Mutations in an antibody Fv modelled against a ubiquinone-binding protein

A leucine at the very end of the target chain, just beyond its last helix, marked the site addressed by this antibody Fv. The target was a ubiquinone-binding protein from Alphaproteobacteria, and the site also took in an early loop and helix and a polar turn between two strands.

Target sequence: MTVRQFSEVKELPYPAAALFEIISDVDNYAEFLPWCVASRVQERPDSNTMIADLKIGYGGMTETFASRVFLDRSELTVDTVQESGPFKHLESKWHILDRGENYSIVNFEIAFEFRSVLLESMMGAVFEAAAHKMIAAFEERAAALL

Starting design: VH: EVQLQQSGPVLVKPGASVKISCKASGYNFKLFVMHWVRQSNGKSLEWIGRIIIIVDQASYKHNFKDKASLTVDKSSSTAYMELHSLTSEDSAVYYCARAALDYWGQGTTLTVSS VL: QAVVTQESALTTSPGETVTLTCRSSTGAVTTRKYVNWVQEKPDHLFTGLIAGTSVRMPGVPARFSGSLIGDKAALTITGAQTEDEAIYFCALHSRPSVVFGGGTKLTVL

Predicted complex (target, then binder):
């Protein structure tokens, strides 16, 4: 089993604060992320931390995991680690750079490794495809909302 | 299910100000931008401005920067447009429209008459 | 100076495919801005069809599609229906402004 990594940077024609609010709104992820069957914030240990359950699916397969999400409103970052689920290691990072005049640079990074070869064989291609589509999905959401 | 209900028609004299309301229902009001548009002489549409409700940030077409003021009341899910220093050239039907221009209010007829 | 131009009128028949276009003025400026398509029915009823140039809004019939053709945005109706007789506006999103076209009157005979 190998650690898989992906990163993408893109300029988006939206205010940074608005993008941050959209990215941090985990309860609504299932409305627009096609690989996300269900999403729900279960706990808010403090104003900058969420624990969310996510159900991911493609075709006939689904897998549920819990994420711990850390928000930093001053730096405009959304950082995520697995709280429980099918991964040996999972972390992701969003970083939004304010470029003024309703422009932003959005940076997304993710690294993950499944707990077992069986889980990797079942879900690896779907989860990697989802990772590669993250910025595009949020860009489409922003176009609908903003 | 999604509805945008605007305030009724208004008749005013030149120089007056008016405030048009747009009450939203059937969706999460704060997540969506609200646009304001007017239709003059039955055909042409002119964008006035928008408010990004999430961050309470309004932007206006250049010629409306001193004419219009956009605000919201999140607790009542209501957007407002105040129009100032009205002239007969401002007589039109005014609409609110949700972010994607997907749902529109019914329109508010403004008549400015001496 | 920028003007968004649409055909003033088009006529089609039930079952035909018709394409409406939306062009920014000068012809020299190509933008990757968002284009929305809006339908006005005769009772002054406005409904959004397409957002983000190609994203069909929920509840909009599958016969409506949005695309880019060269430097123009296009709304295609595949298999037009008599109920599609309406005025169609395109709206070009150019930060922070939105510019509407003059509208295309579609007649379905």
């Amino acid at each position: 089993m190998t650690v898989r990594q992906f990163s993408e940077v893109k300029e988006l024609p939206y205010p940074a604060a608005a993008l941050f609010e959209i990215i941090s709104d985990v309860d609504n992820y299932a409305e627009f992320l096609p690989w996300c069957v269900a999403s729900r914030v279960q706990e808010r240990p403090d104003s900058n931390t969420m624990i969310a359950d996510l159900k991911i699916g493609y075709g006939g397969m689904t897998e549920t995991f819990a994420s711990r999400v850390f928000l930093d409103r001053s730096e405009l970052t959304v950082d995520t680690v697995q709280e429980s689920g099918p991964f040996k290691h999972l972390e992701s990072k969003w970083h939004i750079l304010d470029r003024g005049e309703n422009y932003s640079i959005v940076n997304f990074e993710i690294a993950f490794e499944f707990r077992s070869v069986l889980l990797e064989s079942m879900m690896g291609a779907v989860f990697e495809a989802a990772a590669h589509k993250m910025i595009a999905a949020f860009e489409e959401r922003a176009a609908a909302l903003l | 299910e999604v509805q945008l209900q605007q305030s009724g028609p208004v008749l005013v004299k030149p120089g007056a100000s008016v405030k048009i309301s747009c009450k939203a229902s059937g969706y999460n009001f704060k997540l969506f931008v609200m646009h304001w548009v007017r239709q003059s002489n039955g055909k042409s549409l002119e964008w006035i401005g928008r408010i990004i409700i999430i961050v309470d940030q309004a932007s206006y077409k250049h010629n409306f920067k001193d004419k219009a003021s956009l605000t919201v009341d999140k607790s009542s899910s209501t957007a407002y447009m105040e129009l100032h220093s009205l002239t007969s050239e401002d007589s039109a039907v005014y609409y609110c429209a949700r972010a994607a221009l997907d749902y529109w209010g019914q329109g508010t007829t403004l008549t400015v008459s001496s | 100076q920028a003007v968004v131009t649409q055909e003033s009128a088009l006529t089609t028949s039930p079952g035909e495919t018709v394409t409406l276009t939306c062009r920014s003025s000068t012809g020299a400026v190509t933008t990757r801005k968002y284009v929305n398509w809006v339908q006005e029915k005769p009772d002054h009823l406005f409904t959004g069809l397409i957002a983000g140039t190609s994203v069909r809004m929920p509840g909009v019939p599958a016969r409506f599609s949005g695309s880019l053709i060269g430097d123009k945005a296009a709304l295609t109706i595949t298999g037009a229906q008599t109920e599609d007789e309406a005025i169609y506006f395109c709206a070009l999103h150019s930060r922070p402004s939105v510019v509407f076209g003059g509208g295309t009157k579609l007649t379905v005979l």

All structures and changes in binding were computed, and none was measured. Residues are numbered sequentially along each chain, without an antibody numbering scheme. Binder residues are marked VH or VL, and unmarked residues belong to the target.

The mutation VH V55W replaced a CDR-H2 valine that rested against Ala17. The variant was a poorer predicted binder than the starting design and was dropped. It could not be placed reliably on the target, so its contacts were unknown, although the indole may have been too bulky for this spot at the start of a helix.

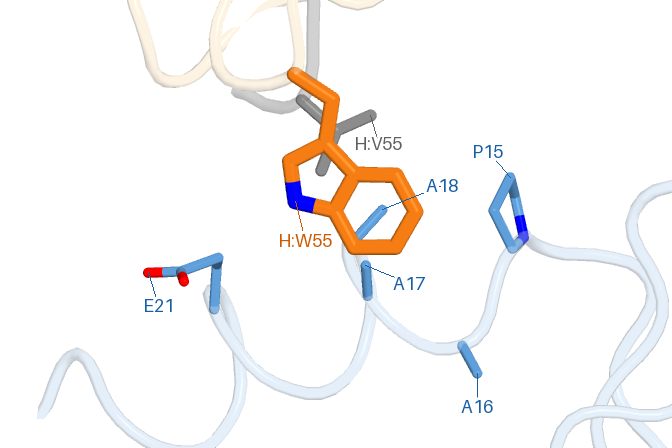
VH V55W laid onto the earlier design's pose near Pro15, Ala17, Ala18 and Glu21, with the old side chain gray, the new one orange and target residues blue. Throughout, dashed lines are the polar contacts of just the one model drawn; some don't hold up in repeat predictions, and the text doesn't count them.

VH I52W changed a CDR-H2 isoleucine that lay against Pro15. Predicted affinity was much higher, and this variant became the working design. VH Trp52 kept the Pro15 contact, reached Asn102 and Leu146, and hydrogen-bonded to the Leu146 backbone. Nearby, VH Ile54 and VH Val55 met Ala18, and VH Gln57 met Pro15. The broad indole probably suited this position because it could span several residues while offering a hydrogen-bond donor, which isoleucine lacks.

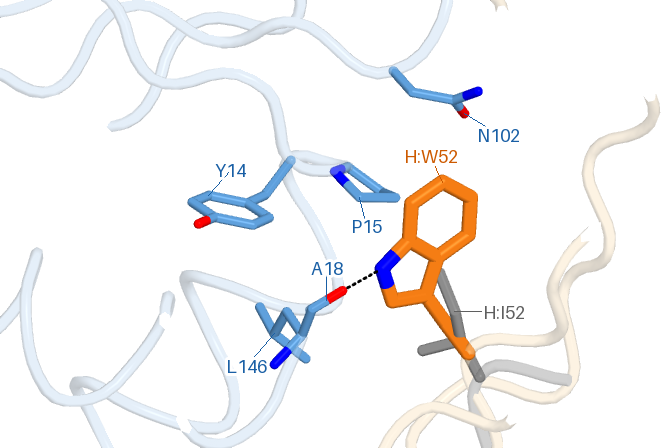
VH I52W with target Tyr14, Pro15, Ala18, Asn102 and Leu146.

VH V55I lengthened the valine that now touched both Ala17 and Ala18. The variant was predicted to bind more tightly, and the mutation was kept. VH Ile55 held both alanines and added Pro15, which VH Gln57 no longer touched. One extra carbon apparently improved the fit to a nonpolar patch that had not favored the much larger tryptophan.

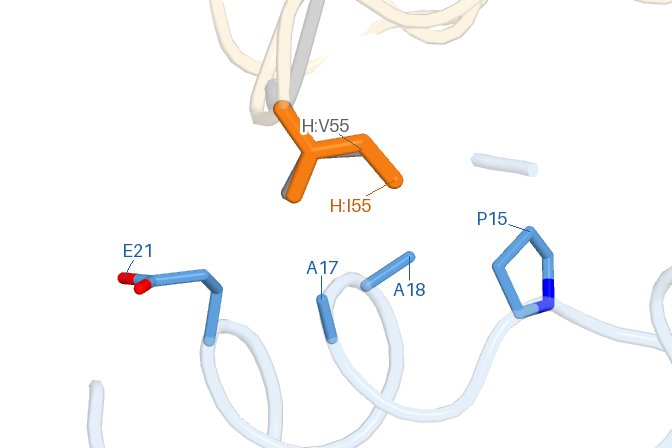
VH V55I with target Pro15, Ala17, Ala18 and Glu21.

In CDR-H3, VH A100W replaced an alanine that only grazed Ala143 and Ala144. Predicted affinity was far lower, so the alanine stayed. No dependable model of the complex emerged. A likely explanation is that the alanine, despite its light contact, faced the last helix with little room to spare.

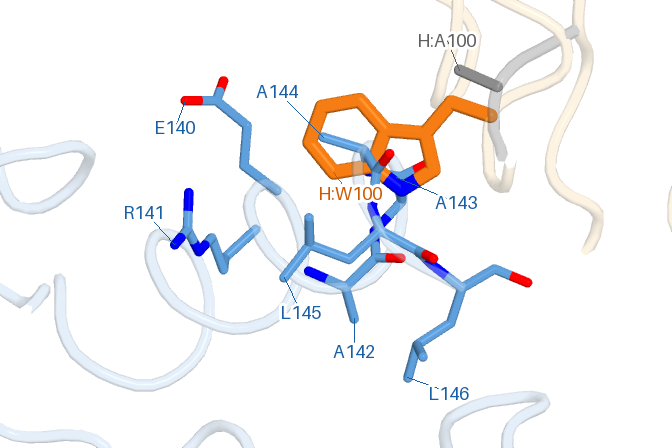
VH A100W laid onto the earlier design's pose beside target residues Glu140 to Leu146.

VH V33A shortened a CDR-H1 valine that contacted Leu145 and Leu146 and shared a backbone-to-backbone hydrogen bond with Leu145. The result was a much better predicted binder, which became the working design. VH Ala33 retained the hydrogen bond and the Leu146 contact but no longer packed against Leu145. VH Phe32 gained Ala144, VH Ala99 gained Leu146, and VH Arg50 hydrogen-bonded to the Leu146 backbone, while VH Ile54 lost Ala18. The smaller side chain seems to have let the end of the target settle further among the VH loops.

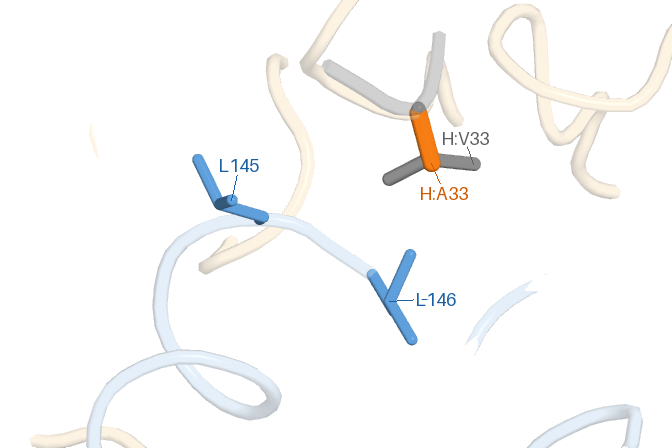
VH V33A with target Leu145 and Leu146.

VH S59P removed a CDR-H2 serine that hydrogen-bonded to Asn102. Predicted affinity was about the same, and the working design kept serine. Proline made no consistent contact with the target, which suggested that the hydrogen bond contributed little.

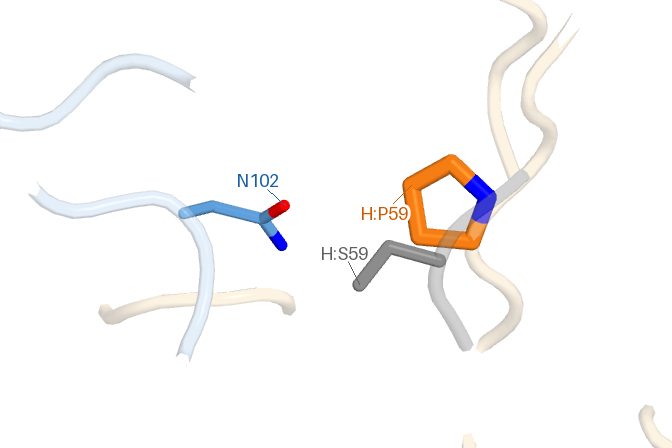
VH S59P with target Asn102.

The next variant combined VH L31K and VL Y34H. VH Leu31 had only brushed Leu145, whereas VL Tyr34 had lain against Pro13, Tyr14 and Glu139 and hydrogen-bonded to Glu139. This variant was predicted to bind more tightly, and both mutations were carried forward. VH Lys31 hydrogen-bonded to Asn28, though it sat close to the likewise positive Arg141. VL His34 preserved the tyrosine's contacts and added a hydrogen bond to Tyr14, and VH Ala100 came to rest on Ala144. Either new hydrogen bond may have helped, but neither mutation was tested alone.

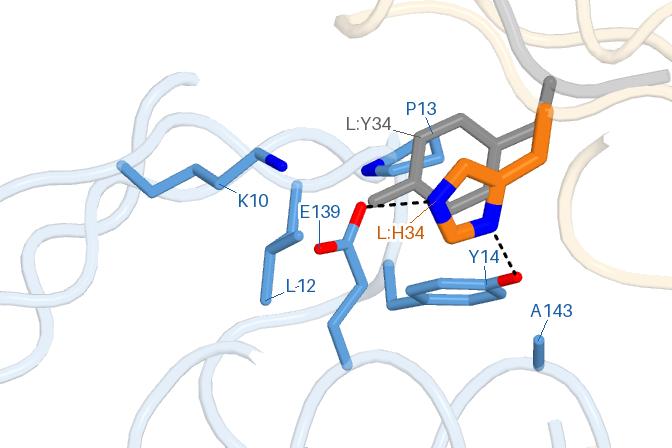
VL Y34H with target Pro13, Tyr14, Glu139 and neighboring residues.

VH R50Q exchanged the CDR-H2 arginine that hydrogen-bonded to the Leu146 backbone. Predicted binding hardly changed, and arginine was retained. Glutamine also bonded to that backbone, so a hydrogen-bond donor appeared to be sufficient here without a positive charge.

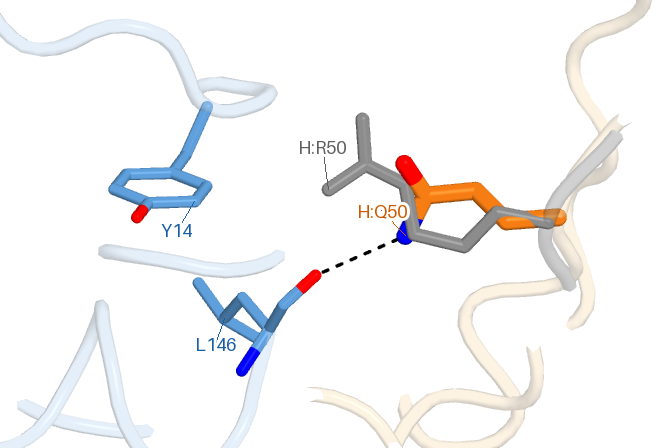
VH R50Q with target Tyr14 and Leu146.

VL G52D added a side chain where a CDR-L2 glycine had made marginal contact with Ala143. The variant was a comparable predicted binder and was not adopted. VL Asp52 touched Ala143 and Glu139, bringing its negative charge near that of the glutamate. VL His34 lost its packing and hydrogen bond with Tyr14, and VH Ala100 lost Ala144, while VH Gln57 gained a hydrogen bond to Asn102. The new contacts may have been offset by the repulsion and these losses.

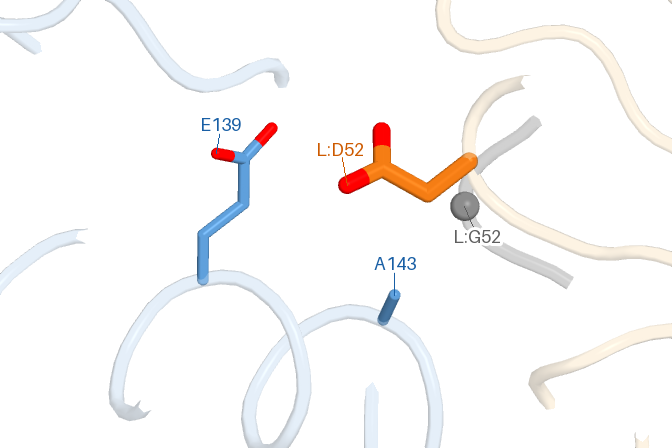
VL G52D with target Glu139 and Ala143.

Also in CDR-L2, VL V55R replaced a valine lying against Glu140. There was no appreciable change in predicted affinity, and valine stayed. Arginine kept the contact and formed a salt bridge with Glu140. The ion pair perhaps repaid only the cost of drawing charged groups from water and ordering a long side chain.

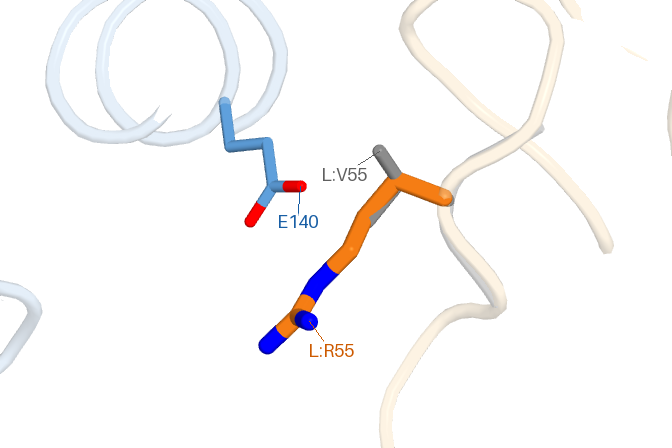
VL V55R with target Glu140.

VH W52L replaced the tryptophan that spanned Pro15, Asn102 and Leu146 and bonded to the Leu146 backbone. The variant was predicted to bind far more weakly and was rejected. Leucine still touched Pro15 and Leu146 but lost Asn102 and the hydrogen bond. The bonds from VH Arg50 to Leu146 and from VH Ser59 to Asn102 also disappeared, as did the contact of VH Ala100 with Ala144. Asn102 instead bonded to VH Arg50 and touched VL Pro96. With both leucine and isoleucine faring much worse than tryptophan, this position probably needed the reach and NH group of the indole as well as hydrophobicity.

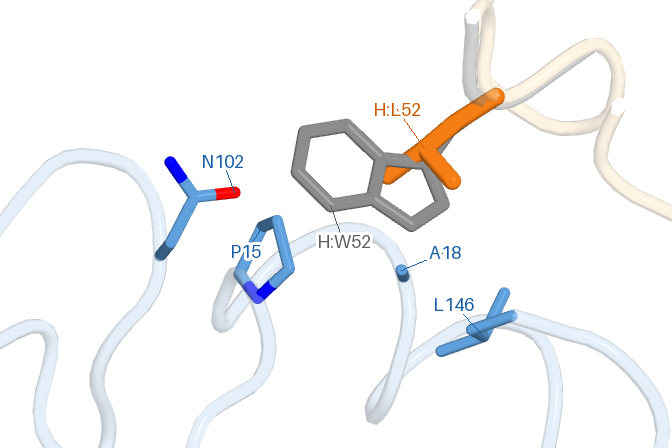
VH W52L with target Pro15, Ala18, Asn102 and Leu146.

VH I54L and VH A99I were made together, changing an isoleucine that contacted Glu21 and a CDR-H3 alanine that contacted Leu145 and Leu146. Predicted affinity was much lower, and neither mutation was kept. The complex could not be modelled with confidence. Crowding of the target's terminal leucines by VH Ile99 was plausible, but the effects of the two mutations could not be separated.

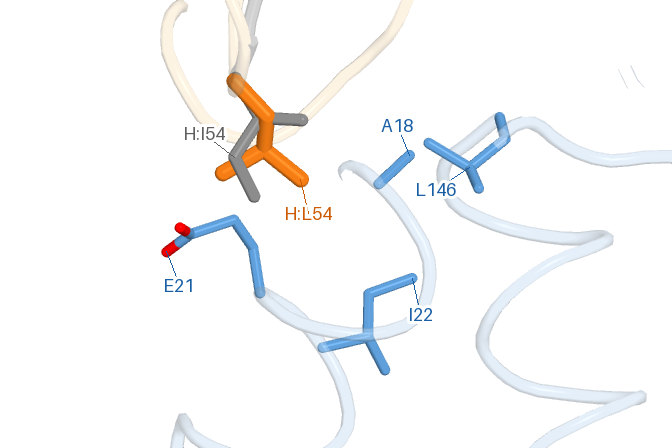
VH I54L with target Ala18, Glu21, Ile22 and Leu146.

VL R95K altered a CDR-L3 arginine that lay against Glu101 and Tyr103, formed a salt bridge with Glu101 and hydrogen-bonded to the Arg99 backbone. The variant was predicted to bind about as tightly as the working design, which stayed unchanged. Lysine kept the packing, lost both polar interactions and placed its charge near Arg99. These contacts did not explain why the outcome was neutral.

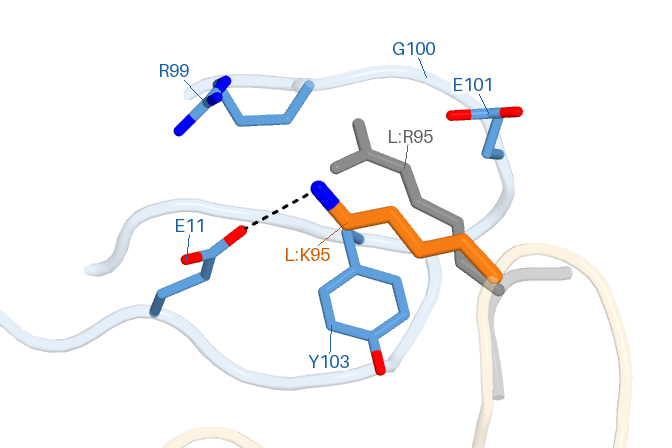
VL R95K with target Glu11, Arg99, Gly100, Glu101 and Tyr103.

VH A100T modestly enlarged the alanine that now rested on Ala144. This was a far poorer predicted binder and was set aside. Threonine still touched Ala144, but VH Arg50 lost its hydrogen bond to the Leu146 backbone. Taken with the tryptophan result at this position, that suggested a space so tight that even a small branched side chain disturbed the seating of the target's terminus.

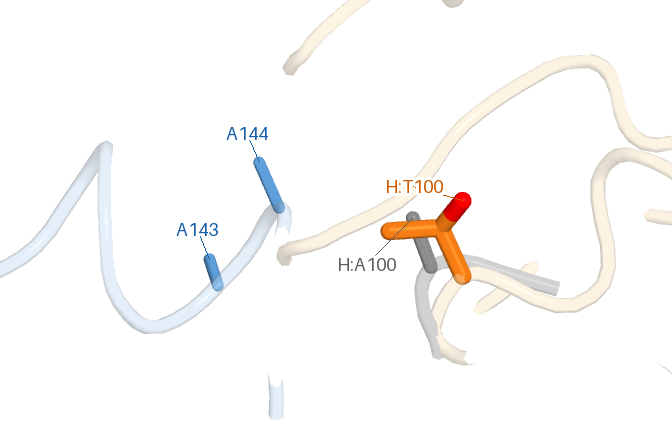
VH A100T with target Ala143 and Ala144.

VH A99L, made alone, replaced the alanine in contact with Leu145 and Leu146. Predicted affinity was far lower, and alanine was retained. No reliable bound arrangement was found, but leucine probably occupied space needed by the target's own leucines. This made VH A99I a likelier cause of the earlier paired loss, without showing that VH I54L was harmless.

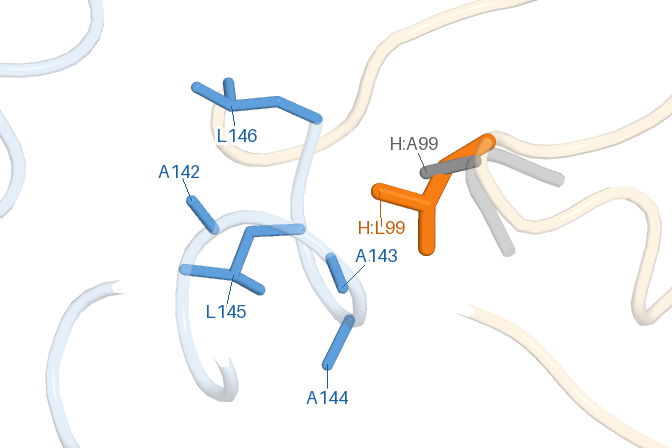
VH A99L with target residues Ala142 to Leu146.

VL V55H substituted the valine that touched Glu140. Predicted binding was essentially unchanged, and the mutation was not taken up. Histidine also lay against Glu140, and elsewhere VH Gln57 gained a hydrogen bond to Asn102. Since valine, arginine and histidine performed alike, the position appeared to be permissive.

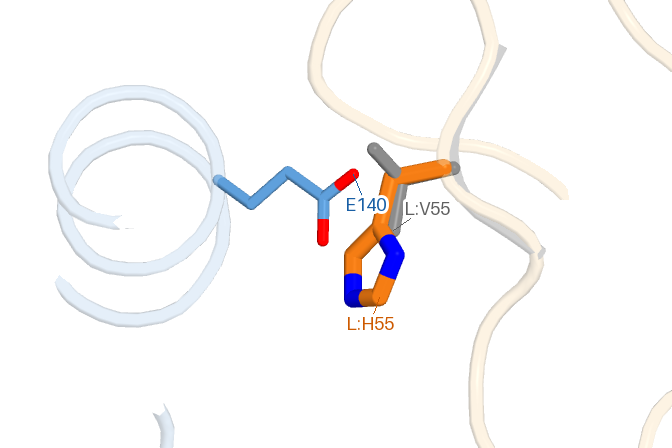
VL V55H with target Glu140.

The best design overall carried VH L31K, VH V33A, VH I52W, VH V55I and VL Y34H. It was a far better predicted binder than the starting design, and its interface was modelled with confidence.

Final design: VH: EVQLQQSGPVLVKPGASVKISCKASGYNFKKFAMHWVRQSNGKSLEWIGRIWIIIDQASYKHNFKDKASLTVDKSSSTAYMELHSLTSEDSAVYYCARAALDYWGQGTTLTVSS VL: QAVVTQESALTTSPGETVTLTCRSSTGAVTTRKHVNWVQEKPDHLFTGLIAGTSVRMPGVPARFSGSLIGDKAALTITGAQTEDEAIYFCALHSRPSVVFGGGTKLTVL

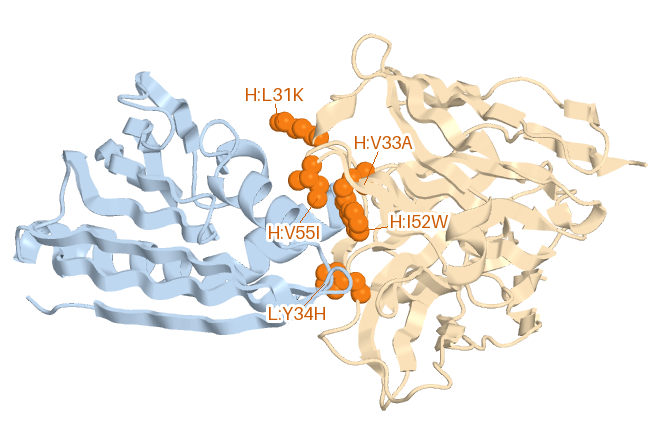
The whole final complex, with the target pale blue, the binder pale orange and side chains that differ from the start shown as orange spheres.

The predictions favored a binder that made room for the target's end, Ala144 to Leu146, and hydrogen-bonded to its backbone. Alanine was preferred at VH positions 33, 99 and 100, with the VH Ala33 backbone bonded to Leu145 and VH Phe32 alongside. Tryptophan was preferred at VH position 52, bridging Pro15, Asn102 and Leu146, and a medium-sized aliphatic residue, isoleucine, at VH position 55. Either arginine or glutamine served as the donor at VH position 50. VH Lys31 and VL His34, bonded to Asn28 and to Tyr14 and Glu139 respectively, were favored as a pair.

Adding or removing salt bridges at VL positions 55 and 95 made little predicted difference, as did the mutations at VH position 59 and VL position 52. The changes to avoid, on these predictions, were extra bulk at VH positions 33, 99 and 100, tryptophan at VH position 55, and an aliphatic side chain in place of VH Trp52.